# Shaping a minibinder for NusA

The target is the probable transcription termination protein NusA from Halobacterium salinarum, or possibly one domain of it. Its binding site spans helices, strands and loops, and mixes glycines with hydrophobic, polar and acidic residues.

The target sequence is MTIRLSDEARQLIAVFETETDATAVDCLPDDDRVVYVVTAGEMGAAIGDGGSRVDALEATLGRSVVLVEDAPTAEGFVANALSPAAVYNVTVSENDTTVAYAEVAHEDKGVAIGADGTNIETAKELAARHFDIDDIQLT

The starting design, a 76-residue minibinder, is RKVSIFFRDFFNEIAYFIRRSGPRATPERVIDYIRFRAKMEPGLEVLSYENNIAVLRYRDEEVVIRLKNGSFEVIR

Modelled complex:
């Protein structure tokens, strides 16, 4: 057990689990959004029909919500974290540092990075927390 | 006809991917997402994809969906 949750993250997870039929393993509160790592296999329940549960959660929190599905492998996790970018493959190199190389459609590199780098910075933080990955590089 | 919990939830996930993709939610982007999920999900397969119609199988259950710009529909 290496994931440490702040008091705010714990409270936000409690709200998530109250508002949805799903559980979250992590939460990153940000200035204008909250990112949840959703227990593997529970994304559909968390989203609800037509995104209705995400909509309700956003209304309760007053911030946008991003859901990232947990995965049993580093490769799957990194691909999930870079959604909605089209990720064709992820390769993890374990030399002096651990780097995930994500093969992303050329036209989707901007989507993977996100406004002001927010998407890829969030993905890097989650990958470090959950899989001890030091960096993500788009290829 | 009623689908399994797996496909009900997976359809919600496809809809969420489309929502996050916005105006770029073309059939090509959606099938790429589905293929990636099949790569990572034991038991999920894309059996065929032609004319924006995908035949998917999870274990012993098959569904047929039609992909459109910004949406999809279950046809069987």
């Amino acid at each position: 057990m290496t994931i440490r949750l702040s008091d705010e993250a714990r409270q936000l997870i409690a709200v998530f689990e109250t508002e949805t039929d799903a559980t979250a393993v992590d939460c990153l509160p940000d200035d204008d959004r909250v990112v949840y790592v959703v227990t593997a296999g529970e994304m559909g329940a968390a989203i609800g029909d037509g995104g209705s549960r995400v909509d309700a959660l956003e209304a309760t929190l007053g911030r946008s919500v991003v859901l990232v599905e947990d995965a049993p492998t580093a490769e799957g996790f990194v691909a999930n974290a870079l959604s909605p970018a089209a990720v064709y493959n992820v390769t993890v190199s374990e030399n002096d540092t651990t780097v995930a190389y994500a093969e992303v459609a050329h036209e989707d590199k901007g989507v993977a990075i996100g406004a002001d780098g927010t998407n890829i910075e969030t993905a890097k933080e989650l990958a470090a927390r959950h899989f001890d990955i030091d960096d993500i590089q788009l290829t | 006809r009623k689908v399994s919990i797996f496909f009900r939830d997976f359809f919600n996930e496809i809809a969420y991917f489309i929502r996050r993709s916005g105006p770029r939610a073309t059939p090509e982007r959606v099938i790429d997402y589905i293929r990636f999920r099949a790569k990572m999900e034991p038991g999920l397969e894309v059996l065929s994809y032609e004319n924006n119609i995908a035949v998917l199988r999870y274990r012993d259950e098959e569904v047929v969906i039609r992909l459109k710009n910004g949406s999809f529909e279950v046809i069987r």

All the structures and binding effects described here come from computation, and none has been measured. Each candidate is made from the best design so far, called the parent, and compared with it.

## 1. Asp9Arg and Arg20Leu

Should these substitutions in the binder's first helix worry us or reassure us? They should worry us, as binding is predicted to worsen.

In the parent, Asp9 rests against target Gly44, while Arg20 lies on target Pro84 and hydrogen-bonds to the backbone of Ser83. Leucine cannot make that bond, which may explain the loss, but the candidate cannot be placed reliably enough to tell. The parent stays.

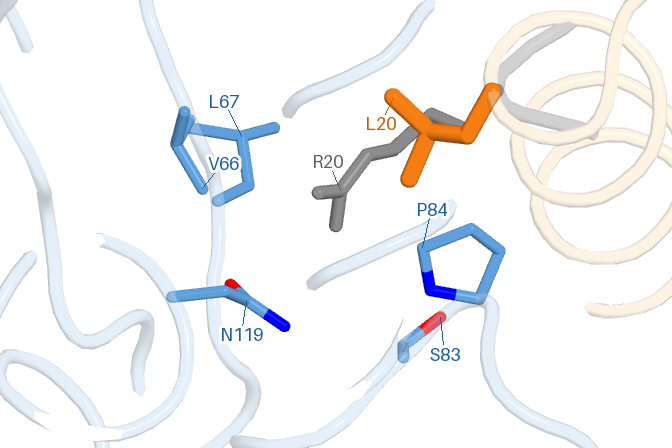
Arg20Leu is shown near target Ser83 and Pro84, with the old side chain gray, the new one orange and target residues blue. Dashes in these pictures mark polar contacts in a single prediction; the text goes by what most predictions agree on, which may be fewer bonds.

## 2. Glu13Lys and Asp32Gln

Would this candidate bind better or worse than the parent? Far better, according to the prediction.

Binder Glu13 sits close to target Glu69, where like charges repel. Lysine keeps the contact with target Met43 and turns that repulsion into a salt bridge. On the second helix, Asp32 only grazes target Tyr88, whereas Gln32 settles against Ala86 and Tyr88 and hydrogen-bonds to the Val87 backbone. Both substitutions plausibly help, and both carry forward.

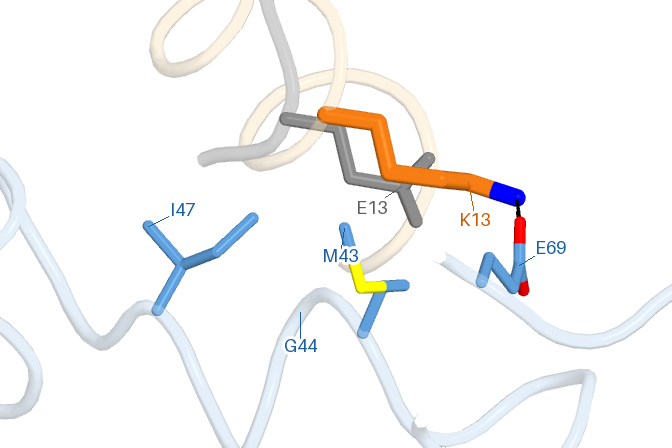
Glu13Lys is shown with target Met43 and Glu69.

## 3. Phe36Asn, Arg37Lys, Met40Gln and Gly70Met

Do these substitutions weaken the binder or strengthen it? They are predicted to strengthen it.

Along the second helix, Asn36 trades phenylalanine's broad packing for a hydrogen bond to the backbone of target Val87. Gln40 loses methionine's contact with target Glu75, stays against Gly76 and adds a hydrogen bond to Asn80. Lys37 preserves arginine's links to target Glu69 and Asn80, and loop residue Met70 makes no lasting contact. The amides seem to suit this patch's polar groups, though no substitution is isolated. All four enter the parent.

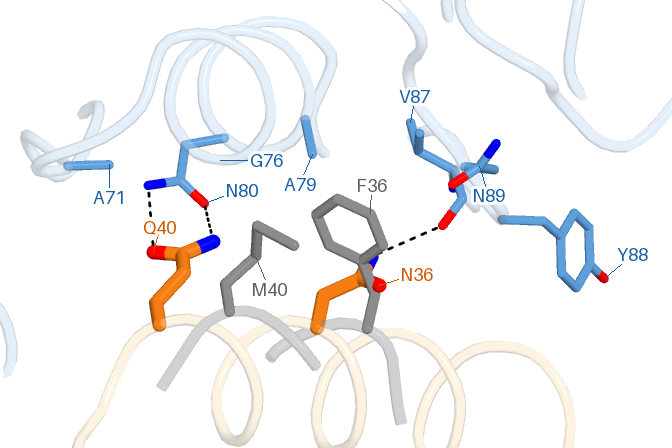
Phe36Asn and Met40Gln are shown with target Gly76, Asn80 and Val87.

## 4. Gln32Arg and Val64Ala

If someone calls this candidate a better binder, should we agree or disagree? Disagree, since predicted binding is about equal.

Arg32 gives up glutamine's bond to the target Val87 backbone but gains a hydrogen bond to Tyr88 and a salt bridge with Asp108, perhaps an even trade. Binder position 64 lies in a strand outside the interface. The parent stays.

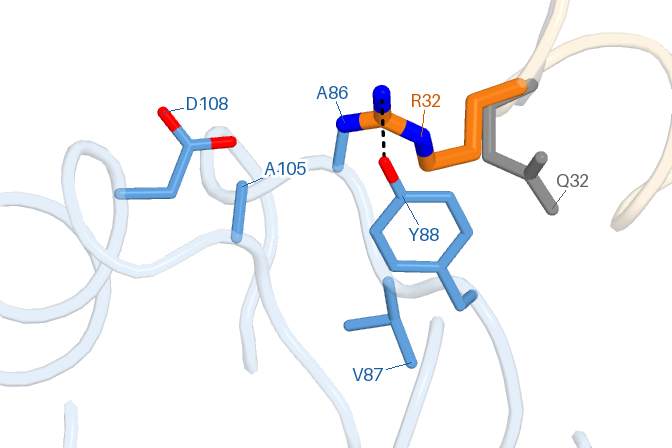
Gln32Arg is shown with target Val87, Tyr88 and Asp108.

## 5. Lys2Asn and Asp9Arg

Would this be a stronger or a weaker candidate for binding? Slightly stronger, the prediction suggests.

Arg9 lies against target Gly44 and Ala45 just as aspartate does, and binder position 2 has no lasting contact either way. Nearby, binder Arg8 gains a salt bridge with target Asp49, so a more positive helix may suit this acidic neighbourhood. Both substitutions are kept.

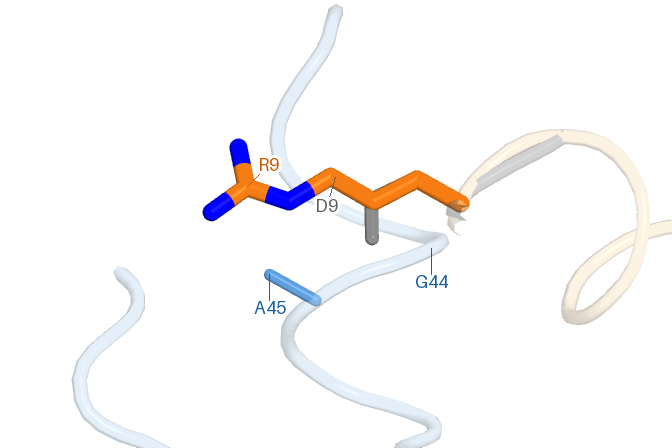
Asp9Arg is shown with target Gly44 and Ala45.

## 6. Arg9Leu, Lys13Glu, Gln40Met and Asn52Gly

How would you describe the effect of these substitutions? Modelled binding is impaired.

Glu13 gains a bond to the backbone of target Gly44 but replaces the Glu69 salt bridge with repulsion. Met40 cannot reproduce glutamine's hydrogen bond to target Asn80, and binder Lys37 loses its own. Leu9 no longer reaches target Ala45, while binder position 52 stays outside the interface. The lost polar pairings are a likely cause, and the parent stays.

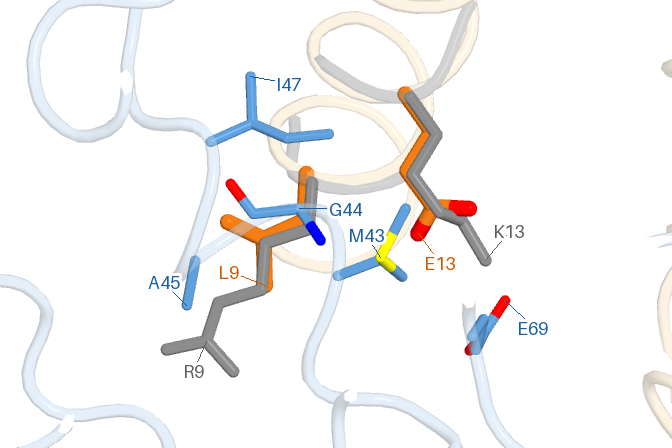
Lys13Glu and Arg9Leu are shown with target Gly44, Ala45 and Glu69.

## 7. Lys13Leu, Arg35Lys, Lys37Arg and Ile53Val

Is this set cause for concern or for optimism? Concern, because binding is predicted to be far worse.

Leu13 still touches target Met43 and Gly44 but has no charge to offer Glu69. Arg37 keeps its bridge to target Glu69 and loses the bond to Asn80, and binder Gln32 lets go of target Val87. Binder positions 35 and 53 make no lasting contact, so suspicion falls on 13 and 37. Nothing carries forward.

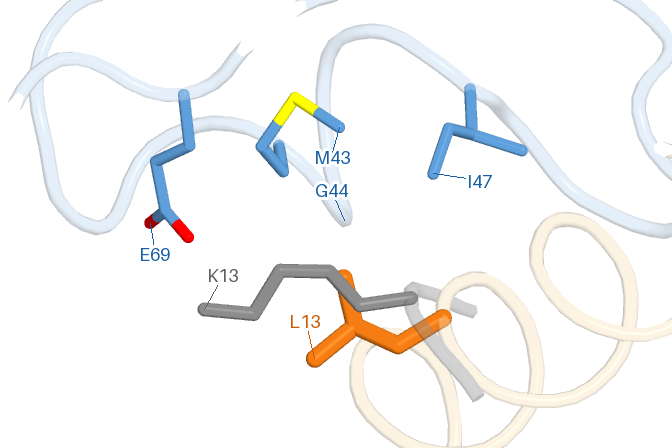
Lys13Leu is shown with target Met43, Gly44 and Glu69.

## 8. Ile31Leu and Arg76Gln

Does this pair make the binder weaker? No, predicted binding is essentially unchanged.

Neither binder position 31, in the second helix, nor 76, in the last strand, holds the target before or after. Elsewhere, binder Arg24 loses a salt bridge with target Asp108 while binder Lys39 gains a bond to the target Tyr88 backbone, shifts that may cancel. The parent stays.

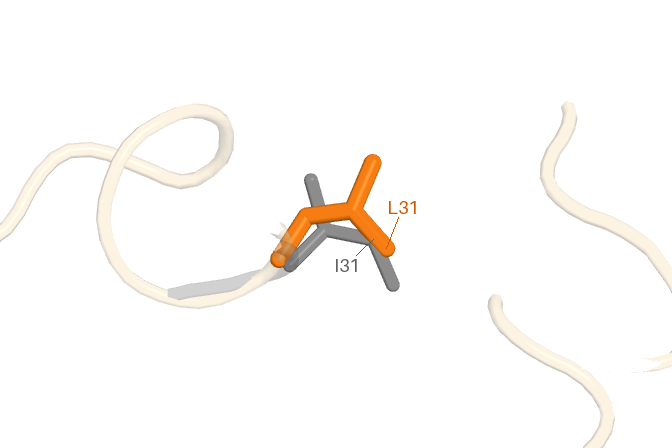
Ile31Leu is shown, with no target residue near enough to draw.

## 9. Ile5Leu and Lys13Glu

Would this candidate hold the target better or worse than the parent? It is predicted to do far worse.

Binder position 5 stays out of contact, which points toward position 13. Glutamate there adds contact with target Ile47 and a bond to the Gly44 backbone, yet faces Glu69 with the same charge. Binder Asn12 and Gln32 also lose their bonds to target Gly44 and Val87. The charge reversal probably outweighs the added contacts, and the parent stays.

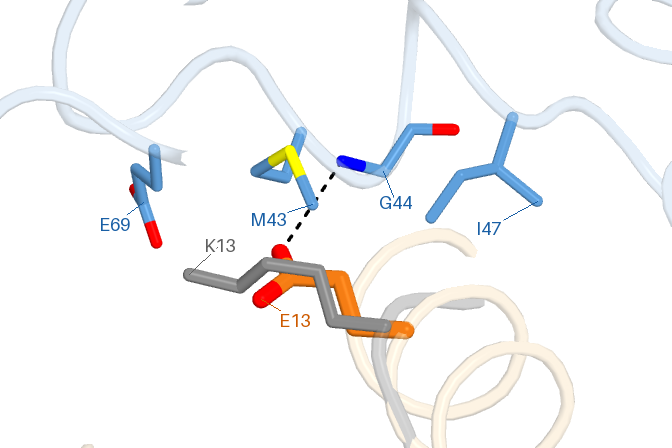
Lys13Glu is shown with target Gly44, Ile47 and Glu69.

## 10. Arg9Trp, Tyr16Val, Arg20Leu and Ser21Phe

Would you accept or reject the claim that this candidate binds better? Reject it, as computed binding is far worse.

No reliable bound arrangement emerges, so only the parent's contacts offer clues. Tyr16 nestles among target Met43, Ile47 and Leu67 and bonds to the Leu67 backbone, and valine has neither its reach nor its hydroxyl. Leu20 cannot bond to target Ser83, while binder positions 9 and 21 take bulky rings near target Gly44 and Pro84. Any of these could contribute, and none is kept.

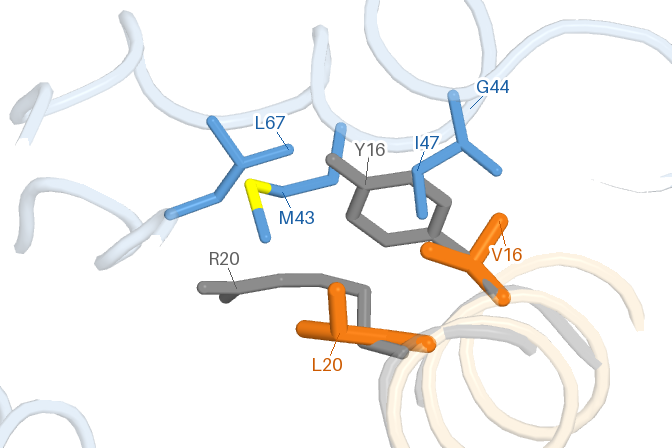
Tyr16Val and Arg20Leu are shown with target Met43, Ile47 and Leu67, the old binder overlaid on the new pose.

## 11. Arg8Lys and Lys37Arg

Do these substitutions give a stronger or a weaker candidate? A far weaker one, by prediction.

The shorter Lys8 loses arginine's salt bridge with target Asp49. Arg37 retains the links to target Glu69 and Asn80, but binder Gln32 and Arg24 lose their bonds to the backbones of target Val87 and Glu107. These changes only partly explain so large a drop, and they suggest that conserving charge is not always enough. The parent stays.

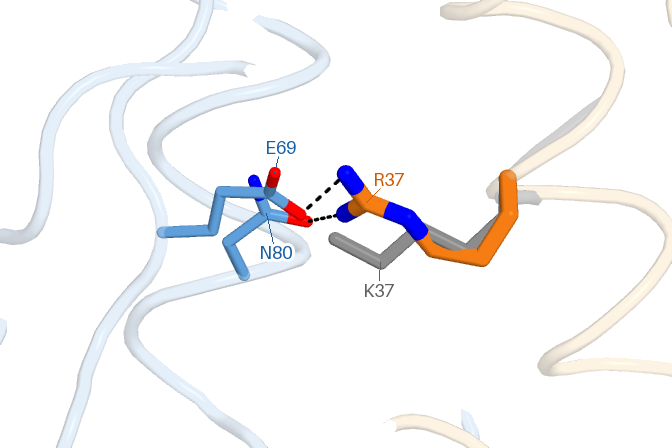
Lys37Arg is shown with target Glu69 and Asn80.

## 12. Asn12Met and Arg29Asn

What happens to binding with this pair? It is computed to stay about the same.

Met12 exchanges hydrogen bonds to target Gly44 and Asp49 for wider packing that takes in Gly48 and Asp49. On the second helix, Asn29 replaces salt bridges to target Glu107 and Asp108 with a hydrogen bond to Asp108 and contact with Ala86. New packing may offset the lost polar links, which include binder Arg8's bridge. The parent stays.

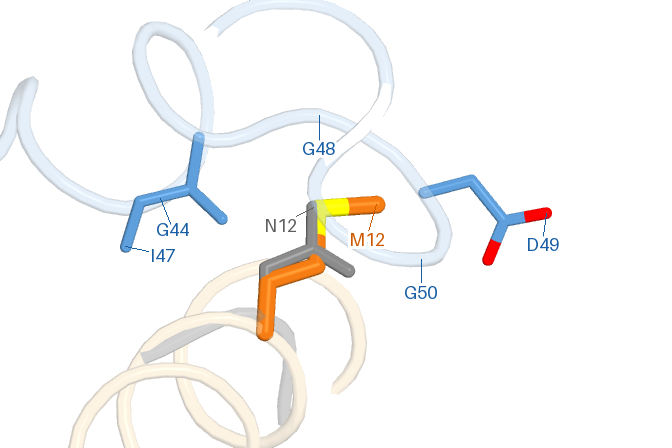
Asn12Met is shown with target Gly44, Ile47, Gly48 and Asp49.

## 13. Asn12Asp and Asn69Glu

Should we be uneasy or hopeful about this pair? Uneasy, since binding is expected to worsen.

Aspartate resembles asparagine in shape but cannot donate its hydrogen bonds to target Gly44 and Asp49. It also puts a negative charge beside Asp49, which loses its bridge to binder Arg8. The binder's own position 69 is in a loop without lasting contact, making Asp12 the likelier cause. Neither substitution is kept.

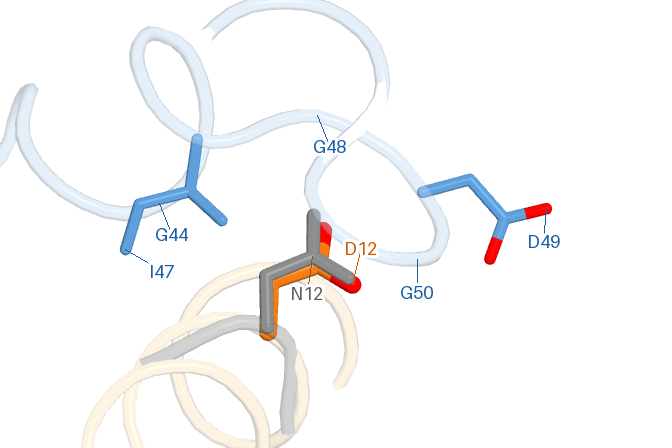
Asn12Asp is shown with target Gly44 and Asp49.

## 14. Arg9Glu, Lys13Glu, Gln32Asp and Gln40Met

Does this set weaken or strengthen the binder? It is predicted to weaken it greatly.

Glu9 still rests on target Gly44 and Ala45, but Glu13 again opposes target Glu69. Asp32 and Met40 both disengage, giving up the hydrogen bonds to target Val87 and Asn80. Adding acids against an acidic surface while loosening the second helix probably compounds the damage. The parent stays.

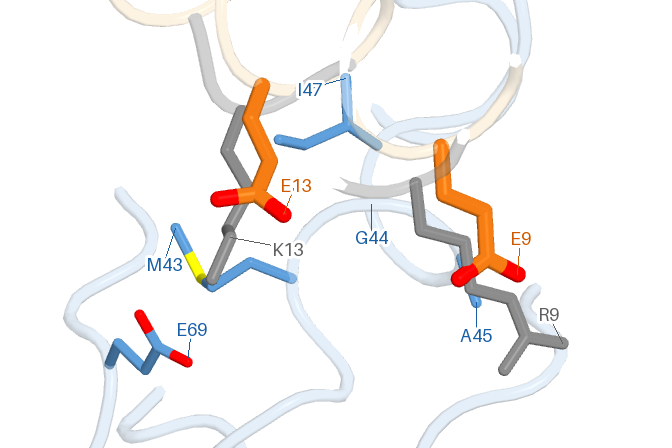
Lys13Glu and Arg9Glu are shown with target Gly44, Ala45 and Glu69.

## 15. Arg9Val and Phe17His

Would you agree or disagree that this candidate improves on the parent? Disagree, because modelled binding is worse.

His17 keeps phenylalanine's contact with target Pro84 and adds a hydrogen bond to Ser83. Val9, however, loses touch with target Ala45, and binder Arg8 loses its bridge to target Asp49. The cost could lie in the missing positive charge or in the more polar ring. Neither substitution carries forward.

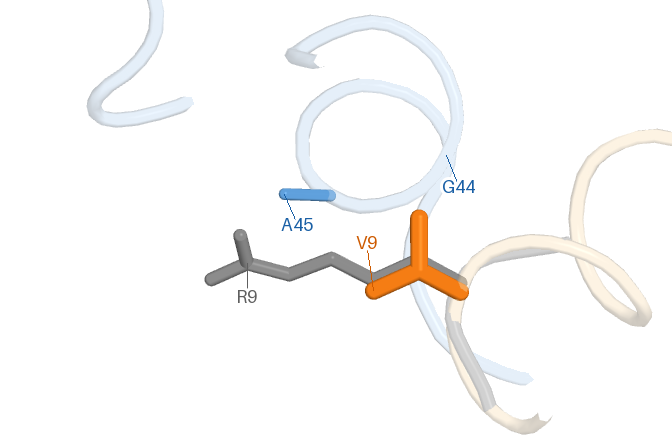
Arg9Val is shown with target Gly44 and Ala45.

## 16. Lys13Phe and Arg19Lys

Would this candidate bind better or worse than its parent? Far worse, the prediction says.

Phe13 touches target Glu69 but cannot form lysine's salt bridge. Further along the first helix, Arg19 spans target Asp55 and Glu58, whereas Lys19 reaches only Asp55. Extra packing apparently fails to replace these charge pairs, and the parent stays.

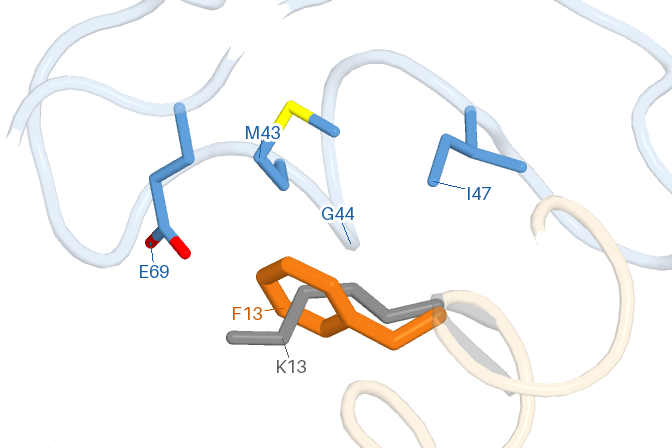
Lys13Phe is shown with target Met43, Gly44 and Glu69.

## The resulting design

Candidate 5 is the best overall and is predicted to bind far better than the start, with a confidently modelled interface. It carries Lys2Asn, Asp9Arg, Glu13Lys, Asp32Gln, Phe36Asn, Arg37Lys, Met40Gln and Gly70Met.

Its sequence is RNVSIFFRRFFNKIAYFIRRSGPRATPERVIQYIRNKAKQEPGLEVLSYENNIAVLRYRDEEVVIRLKNMSFEVIR

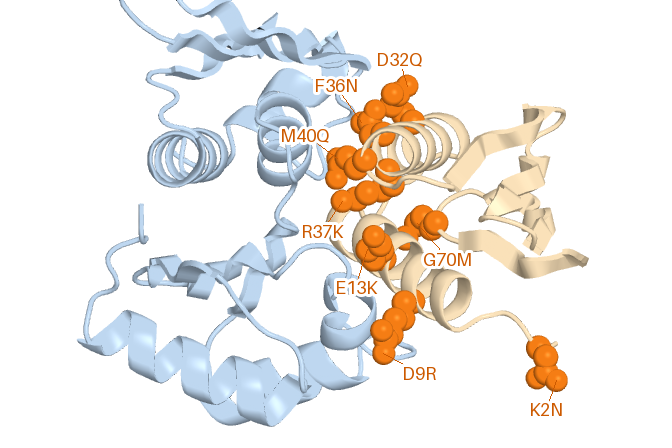
The whole final complex is shown with the target pale blue, the binder pale orange and side chains that differ from the start as orange spheres.

## What this target wants

The predictions favor positive side chains facing the target's acids. The most consistent case is binder Lys13 opposite target Glu69, since every candidate replacing it fares worse, though always alongside other substitutions. The favored design also pairs Lys37 with target Glu69, Arg19 with target Asp55 and Glu58, Arg8 with target Asp49, and Arg24 and Arg29 with target Asp108. Arginine at binder position 9 may help a little.

Among these charges, the binder's aromatic Tyr16 and Phe17 cover hydrophobic patches, Arg20 bonds to the target backbone, and amides at positions 12, 32, 36 and 40 supply further hydrogen bonds. Binder Met12, Asn29 and Arg32 appear tolerated in the combinations tried.

The predictions argue against acids at binder positions 12, 13 and 32, and against hydrophobic replacements for Lys13, Tyr16 or Arg20. Even exchanging lysine and arginine at positions 8, 19 and 37 of this design deserves caution, because reach and shape seem to matter along with charge.